Q: A phenylalanine sits beside two isoleucines on a helix of N-acyltransferase YncA, from Rhodobacterales. That patch is the site for an 82-residue minibinder.

Target: MTLRTATPADAAAIKAIMKPVIDGSTASFSSIERSVEQWADLITARLNEGRAFYVAEVDGVVVGYATYEQFRSNNNGYRYTMEHSVYLSDAAQGRGFGRILLITIEEHAREAGHKSMIGVIDGDNTASIAFHQALGYKEVGRIPQSGYKFDRWLDALFMQKFL

Starting binder: KGFREVIEILHKGIEVYLDIGEQSDSEDDREYFDSKMDELFDLAEEYRTADEERQEEILEELQDILEEMKSEFEKRIKRINQ

Computed backbone of the complex, before any changes:
């Protein structure tokens, strides 16, 4: 397993990782896929902004990614508070990849001078809550019925770790 | 700086963990190596808030756990191949 900085060439693999997440889970509240071009542009934009964008690669195959952006990105008052995204292919689950990816982008954010990291997750996702708690995140807020997916309302649970 | 070394040890631990997962279907092997991975990650989190003396101890403990994992991996591979 290799952790490396993403390039725009990784966009197709990342899209493939996200397809089952978008189509069949609430790990993302989004119902809309980004295209390969949109992923490539996002990778470039985040790296140009000085954010981390890592991929986990096993035997030449990208199996996961992690990145972060400013929390509430349209208001510079939040410029020291980041929000992460960490996703794995199904085959990569339960192997510690999520933990090392998240720890790696946290360290990148700390070195860059950021002060906290936020995860926003489905409030009913007990596995994700436990995952974040094990890595030092604490529940800091819940916005009931703020997301909508699969013809039902979802609570957004905010979890925070100071860096 | 020091935490980058912790991350490198975690990467190496994950490599052993993946290798045994490919080579063994044993539930006992899975439980042993799961426990070792948890130990590595718990120490990595302690490192972030530890003082310099404890940080040095943690790096030694991490390396010791990694060496144990490598040794136990080799023992199990020999049994499987016999």

What kind of evidence do we have?

A: All structures and binding outcomes here are computed, with nothing measured at the bench.

Q: On binder helix 1, F3 rests against target I103 and E107, R4 pairs with target E111, and Y17 lies on target R95. Do F3E, R4Y and Y17W together damage binding?

A: They do; predicted binding suffers, and the start remains the working design. No reliable pose emerges. Losing a hydrophobic contact and a salt bridge may matter, but no single substitution can be blamed.

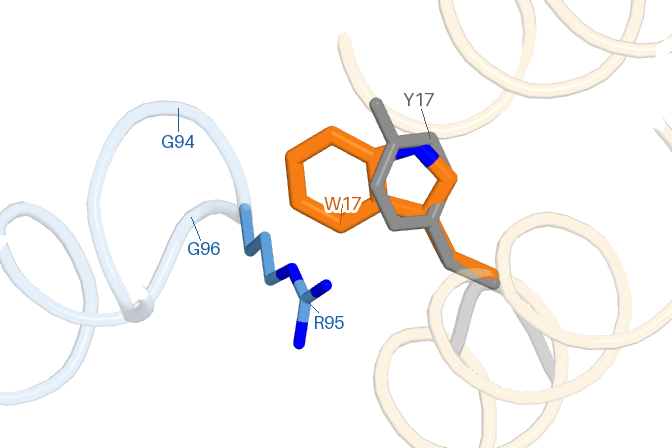
Y17W, overlaid on the earlier pose near target G94, R95 and G96, with the old side chain gray, the new orange and target residues blue. The close-ups each come from a single predicted structure, whose polar contacts are dashed; the discussion ignores those that don't recur across predictions.

Q: E45, on helix 2, pairs with target K161 but lies near target E106. Does E45V lose or gain affinity?

A: It gains a great deal of predicted affinity and is kept. Valine meets target L135. Adding a nonpolar contact and relieving repulsion between the glutamates probably outweigh the lost salt bridge.

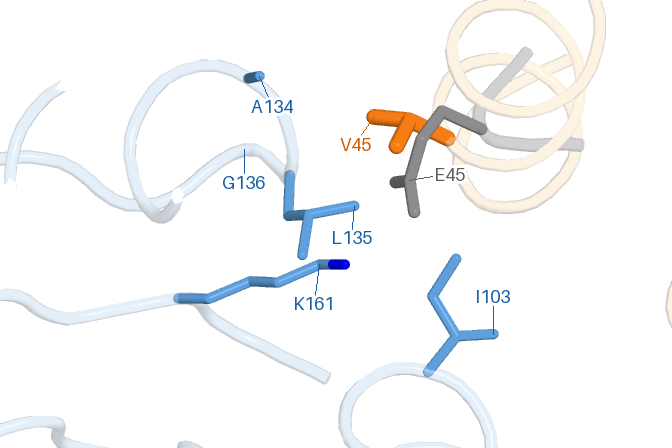
E45V beside target I103, L135 and K161.

Q: Nearby R48 pairs with target E107, close to the target's positive K161. Is R48G a gain or a loss?

A: Seemingly a large loss, as modelled. Glycine only grazes target R110, and binder Y17 leaves target R95. The salt bridge is gone, and glycine may also loosen the helix.

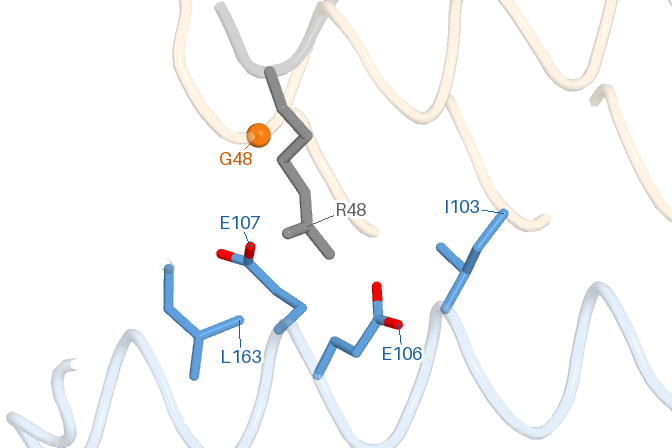
R48G near target I103, E106 and E107.

Q: F41, on helix 2, nestles against target R99, I100 and I103. Does F41D hurt binding?

A: It does; predicted binding suffers badly, with no dependable pose. A short, charged aspartate presumably cannot replace a ring covering two isoleucines.

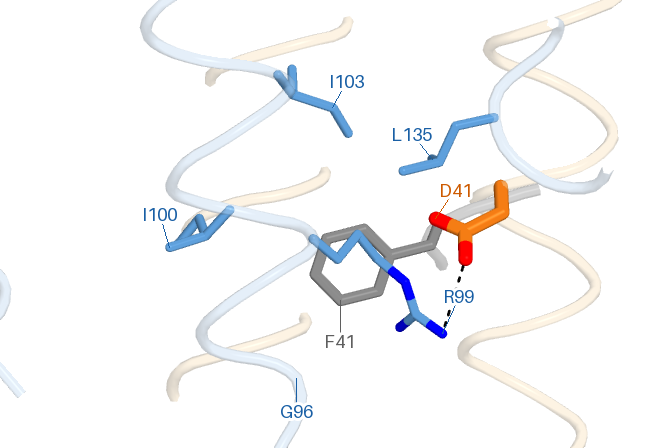
F41D with target R99, I100 and I103.

Q: Back at R48, with its salt bridge to target E107, does R48Q raise or lower affinity?

A: Computed affinity rises, and Q48 joins the working design. It hydrogen-bonds to target E106 and K161, although binder H11 loses target L3 and I100. A neutral amide likely suits these mixed charges because it can engage both while repelling neither.

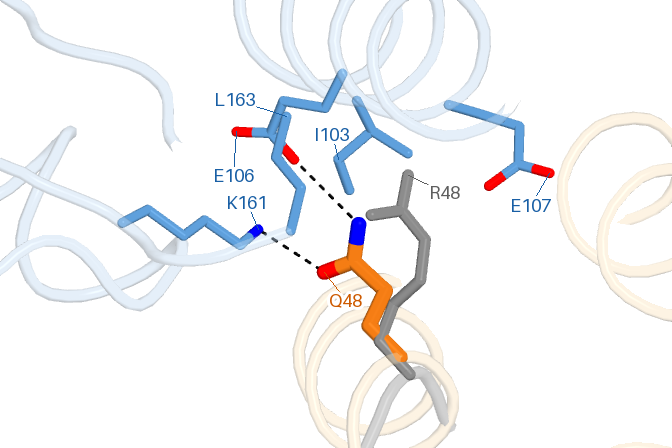
R48Q among target E106, E107 and K161.

Q: Is F3M, replacing the ring against target I103 and E107, a gain or a loss?

A: A predicted gain, carried forward. Methionine keeps target E107, while binder I7 picks up target I103 and E107, and binder I14 reaches target G96. The flexible chain may let helix 1 settle more snugly.

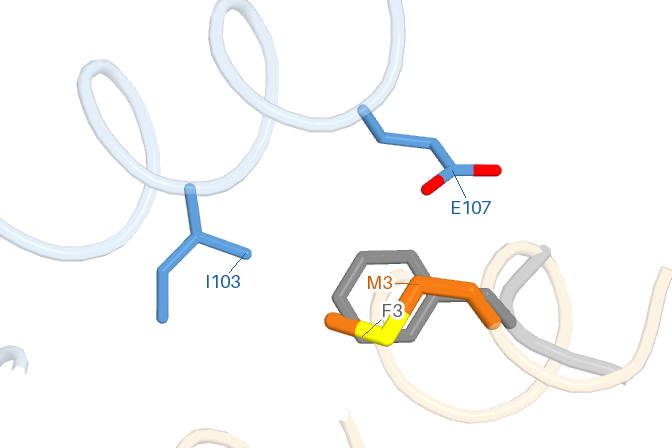
F3M beside target I103 and E107.

Q: M37, on helix 2, just brushes target R95, G96 and R99. Does M37I damage binding?

A: It doesn't; predicted binding is about level, so M37 stays. Isoleucine skims target R99, and binder Y17 loses a hydrogen bond to the backbone of target G94. Position 37 seems peripheral.

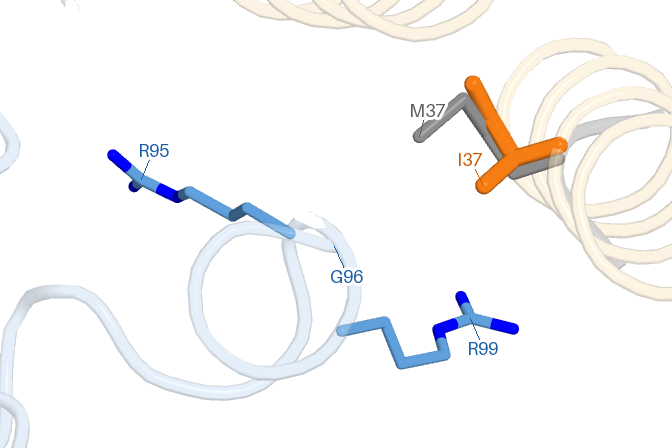
M37I near target R95, G96 and R99.

Q: M3 touches target E107, L10 on helix 1 touches target I100, and F41 covers target G96, R99, I100 and I103. Does combining M3K, L10W and F41Q lose or gain affinity?

A: It loses heavily in the prediction, and the binder cannot be placed with confidence. Two hydrophobic residues turn polar and another grows bulky, which could spoil the fit in several ways.

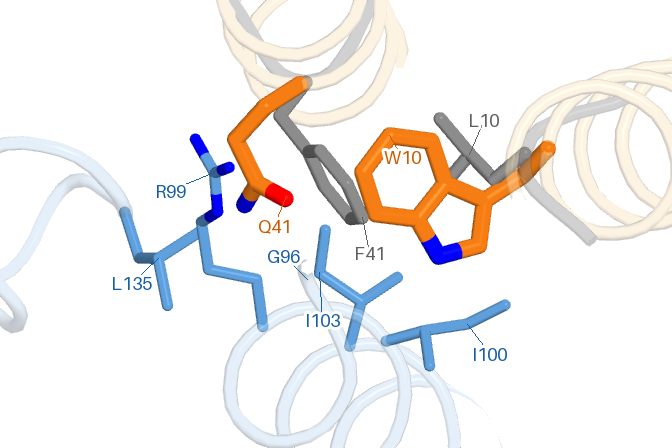
F41Q and L10W, overlaid on the earlier pose near target R99, I100 and I103.

Q: Along helix 1, L10 meets target I100, E15 grazes target M1, and Y17 engages target G94 and R95. Is L10M with E15D and Y17W a gain or a loss?

A: A large computed loss. M10 reaches target I100 and I103, D15 hydrogen-bonds to the target's M1 backbone, and W17 keeps only target R95. Binder I14 loses target G96, and F41 loses target I103. Disturbed packing may outweigh the additions, though the culprit is unclear.

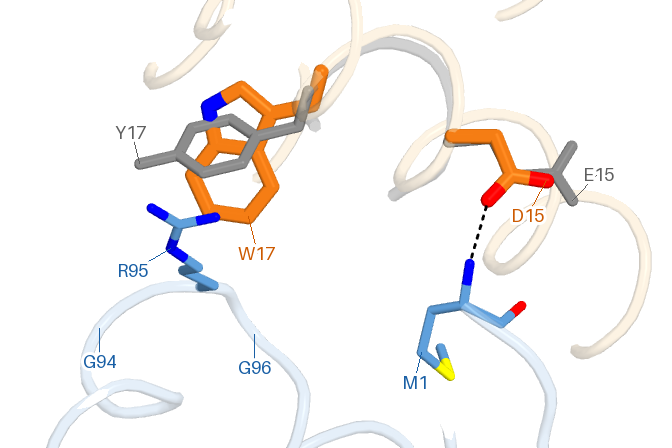
Y17W and E15D with target M1, G94 and R95.

Q: On helix 2, M37 skims the target, D38 pairs with target R99, and V45 contacts target L135. Do M37Y, D38Q and V45S together harm binding?

A: They do; modelled binding falls sharply, leaving no trustworthy pose. Giving up both a charge pair and a nonpolar contact is a plausible cause, but the effects cannot be separated.

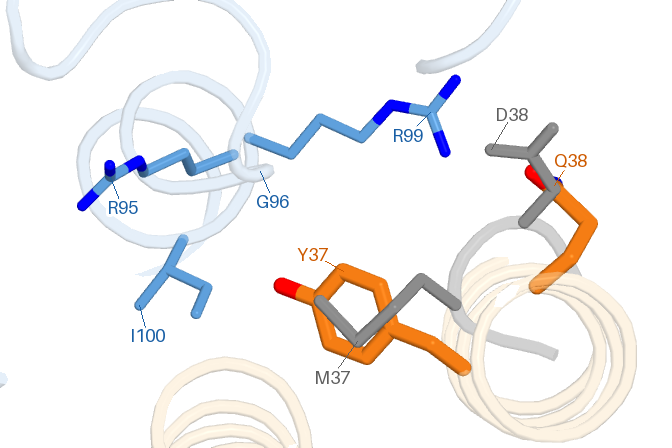
M37Y and D38Q near target R95, R99 and I100.

Q: I7, on helix 1, sits against target I100, I103 and E107. Which way does I7R move affinity?

A: Far downward, by prediction. The binder adopts a different pose, where arginine finds no lasting partner. Its long, charged chain probably fits poorly against the isoleucines, despite the neighboring glutamate.

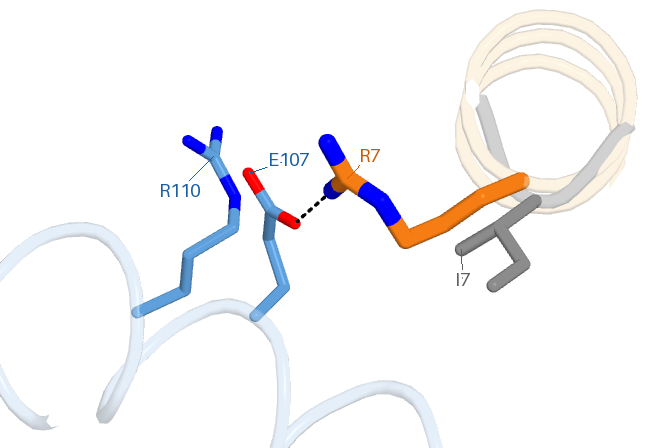
I7R near target E107 and R110, with the old binder overlaid on the new pose.

Q: Further along, I14 contacts target M1, G96, F97 and I100. Is I14A a gain or a loss?

A: A predicted loss. Alanine only brushes target R95, F97 and I100, and binder Y17 loses its bond to target G94. A methyl group appears too small for this space.

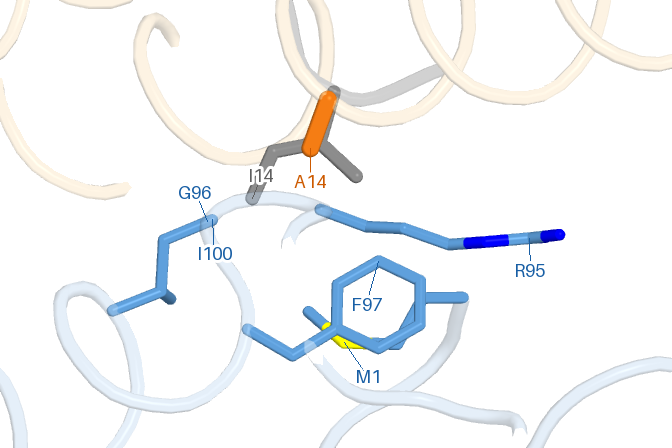
I14A among target M1, F97 and I100.

Q: K1, in a binder loop, has no stable target contact, Y17 engages target G94 and R95, and M37 grazes target R95, G96 and R99. Do K1S, Y17S and M37I together damage binding?

A: They don't; predicted binding improves, and all three enter the working design. Neither serine holds on to the target, and I37 merely skims target R99, so the contacts don't explain the gain. M37I alone is neutral, which suggests a role for one of the serines or for the combination.

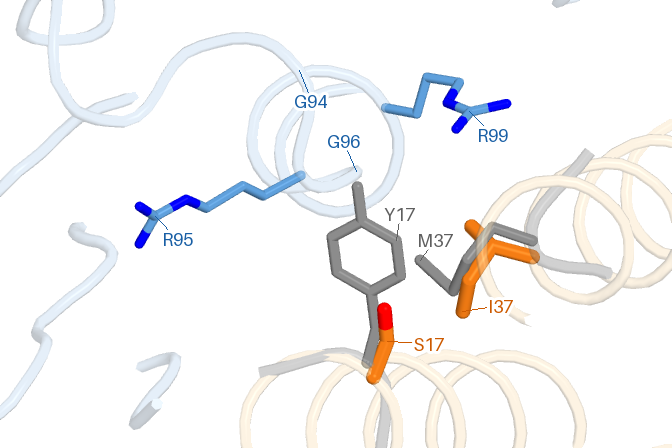
Y17S and M37I near target G94, R95 and R99.

Q: F41 still covers target R99, I100 and I103. Does F41Q alone lose or gain affinity?

A: It loses much of its predicted affinity. Glutamine lies against target R99 and hydrogen-bonds to it, but abandons both isoleucines. Binder H11 gains target I100, while I14 loses target M1. As with aspartate, polarity seems a poor exchange for the ring's hydrophobic surface.

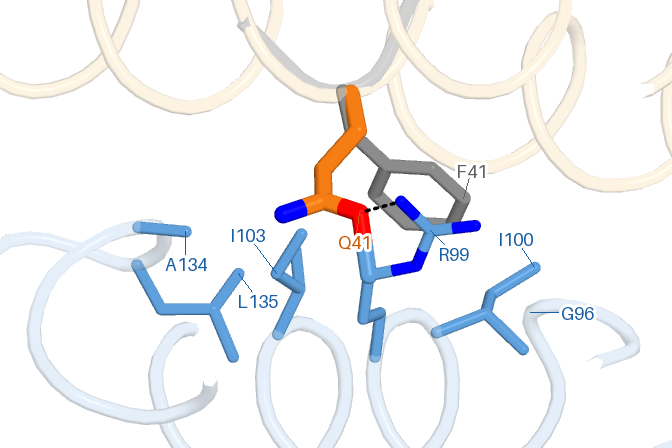
F41Q beside target R99, I100 and I103.

Q: M3 rests on target E107. Is M3R a gain or a loss?

A: A loss, as computed. Arginine lies against target E107 and R110, and the latter's positive charge probably repels it. Binder I7 also loses target I100, and Q48 its bond to target E106.

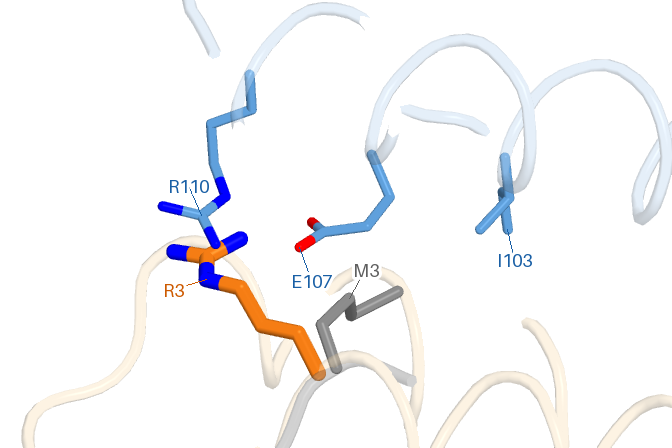
M3R with target I103, E107 and R110.

Q: Does M3L, at that same contact with target E107, weaken binding?

A: It does; predicted binding suffers. Leucine still touches target E107, so the contacts offer no explanation. Perhaps unbranched methionine adapts better than leucine or phenylalanine.

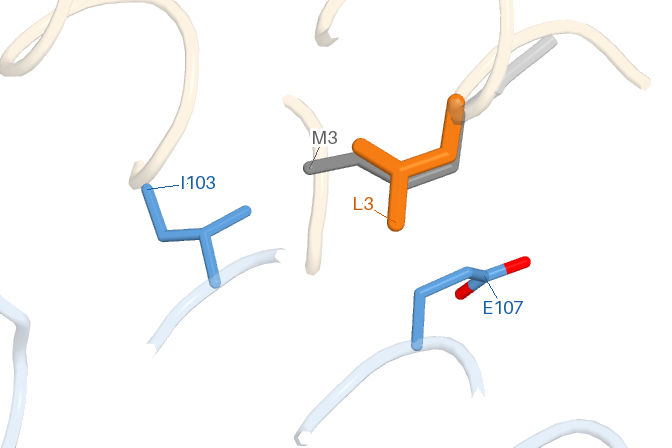
M3L beside target I103 and E107.

Q: E8, on helix 1, has no persistent target contact. Does E8R lose or gain affinity?

A: Neither, by prediction, so E8 stays. Arginine finds no partner either, though binder H11 gains target I100. The charge reversal is probably tolerated because it lies outside the interface.

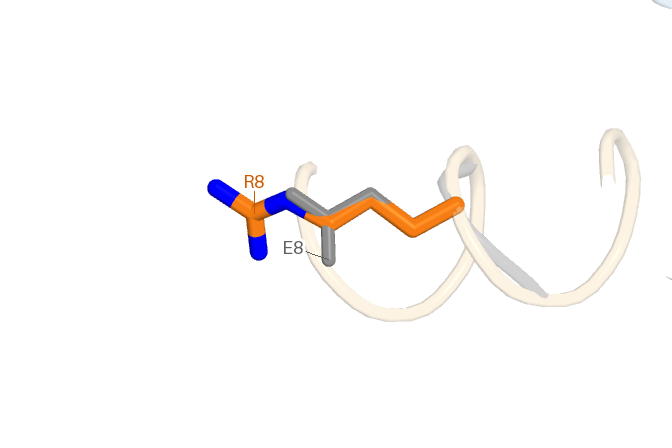
E8R, with no target residue close enough to draw.

Q: Which design comes out best overall?

A: The one carrying K1S, F3M, Y17S, M37I, E45V and R48Q. It is predicted to bind far better than the start, with a confidently modelled interface.

Its sequence: SGMREVIEILHKGIEVSLDIGEQSDSEDDREYFDSKIDELFDLAVEYQTADEERQEEILEELQDILEEMKSEFEKRIKRINQ

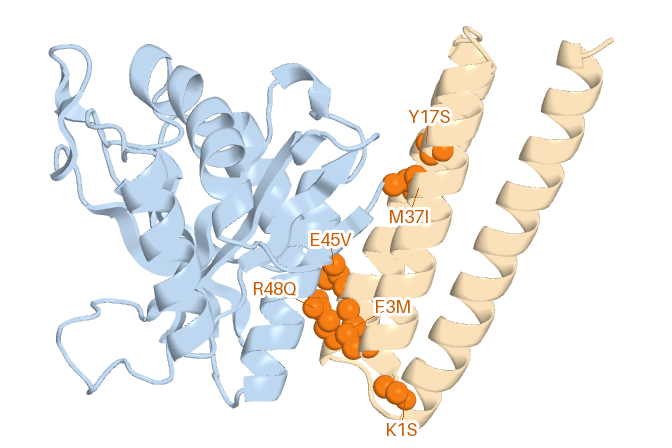
The whole final complex, with the target pale blue, the binder pale orange and side chains that differ from the start as orange spheres.

Q: What does this target want from a binder?

A: The predictions favor hydrophobic cover over target F97, I100 and I103, supplied by binder I7, L10, I14, L18 and aromatic F41. They also favor a small nonpolar valine at 45 against target L135, a neutral amide at 48 between target E106 and K161, and flexible methionine at 3. Around these, binder R4 and D38 pair with target E111 and R99, and H11 bonds to the target's M1 backbone, though no variant isolates their value.

The predictions argue against polar residues at binder position 41, arginine at 3 or 7, leucine at 3, shrinking 14, glutamate at 45 and glycine at 48. A new hydrogen bond is not expected to repay lost cover of the target's isoleucines.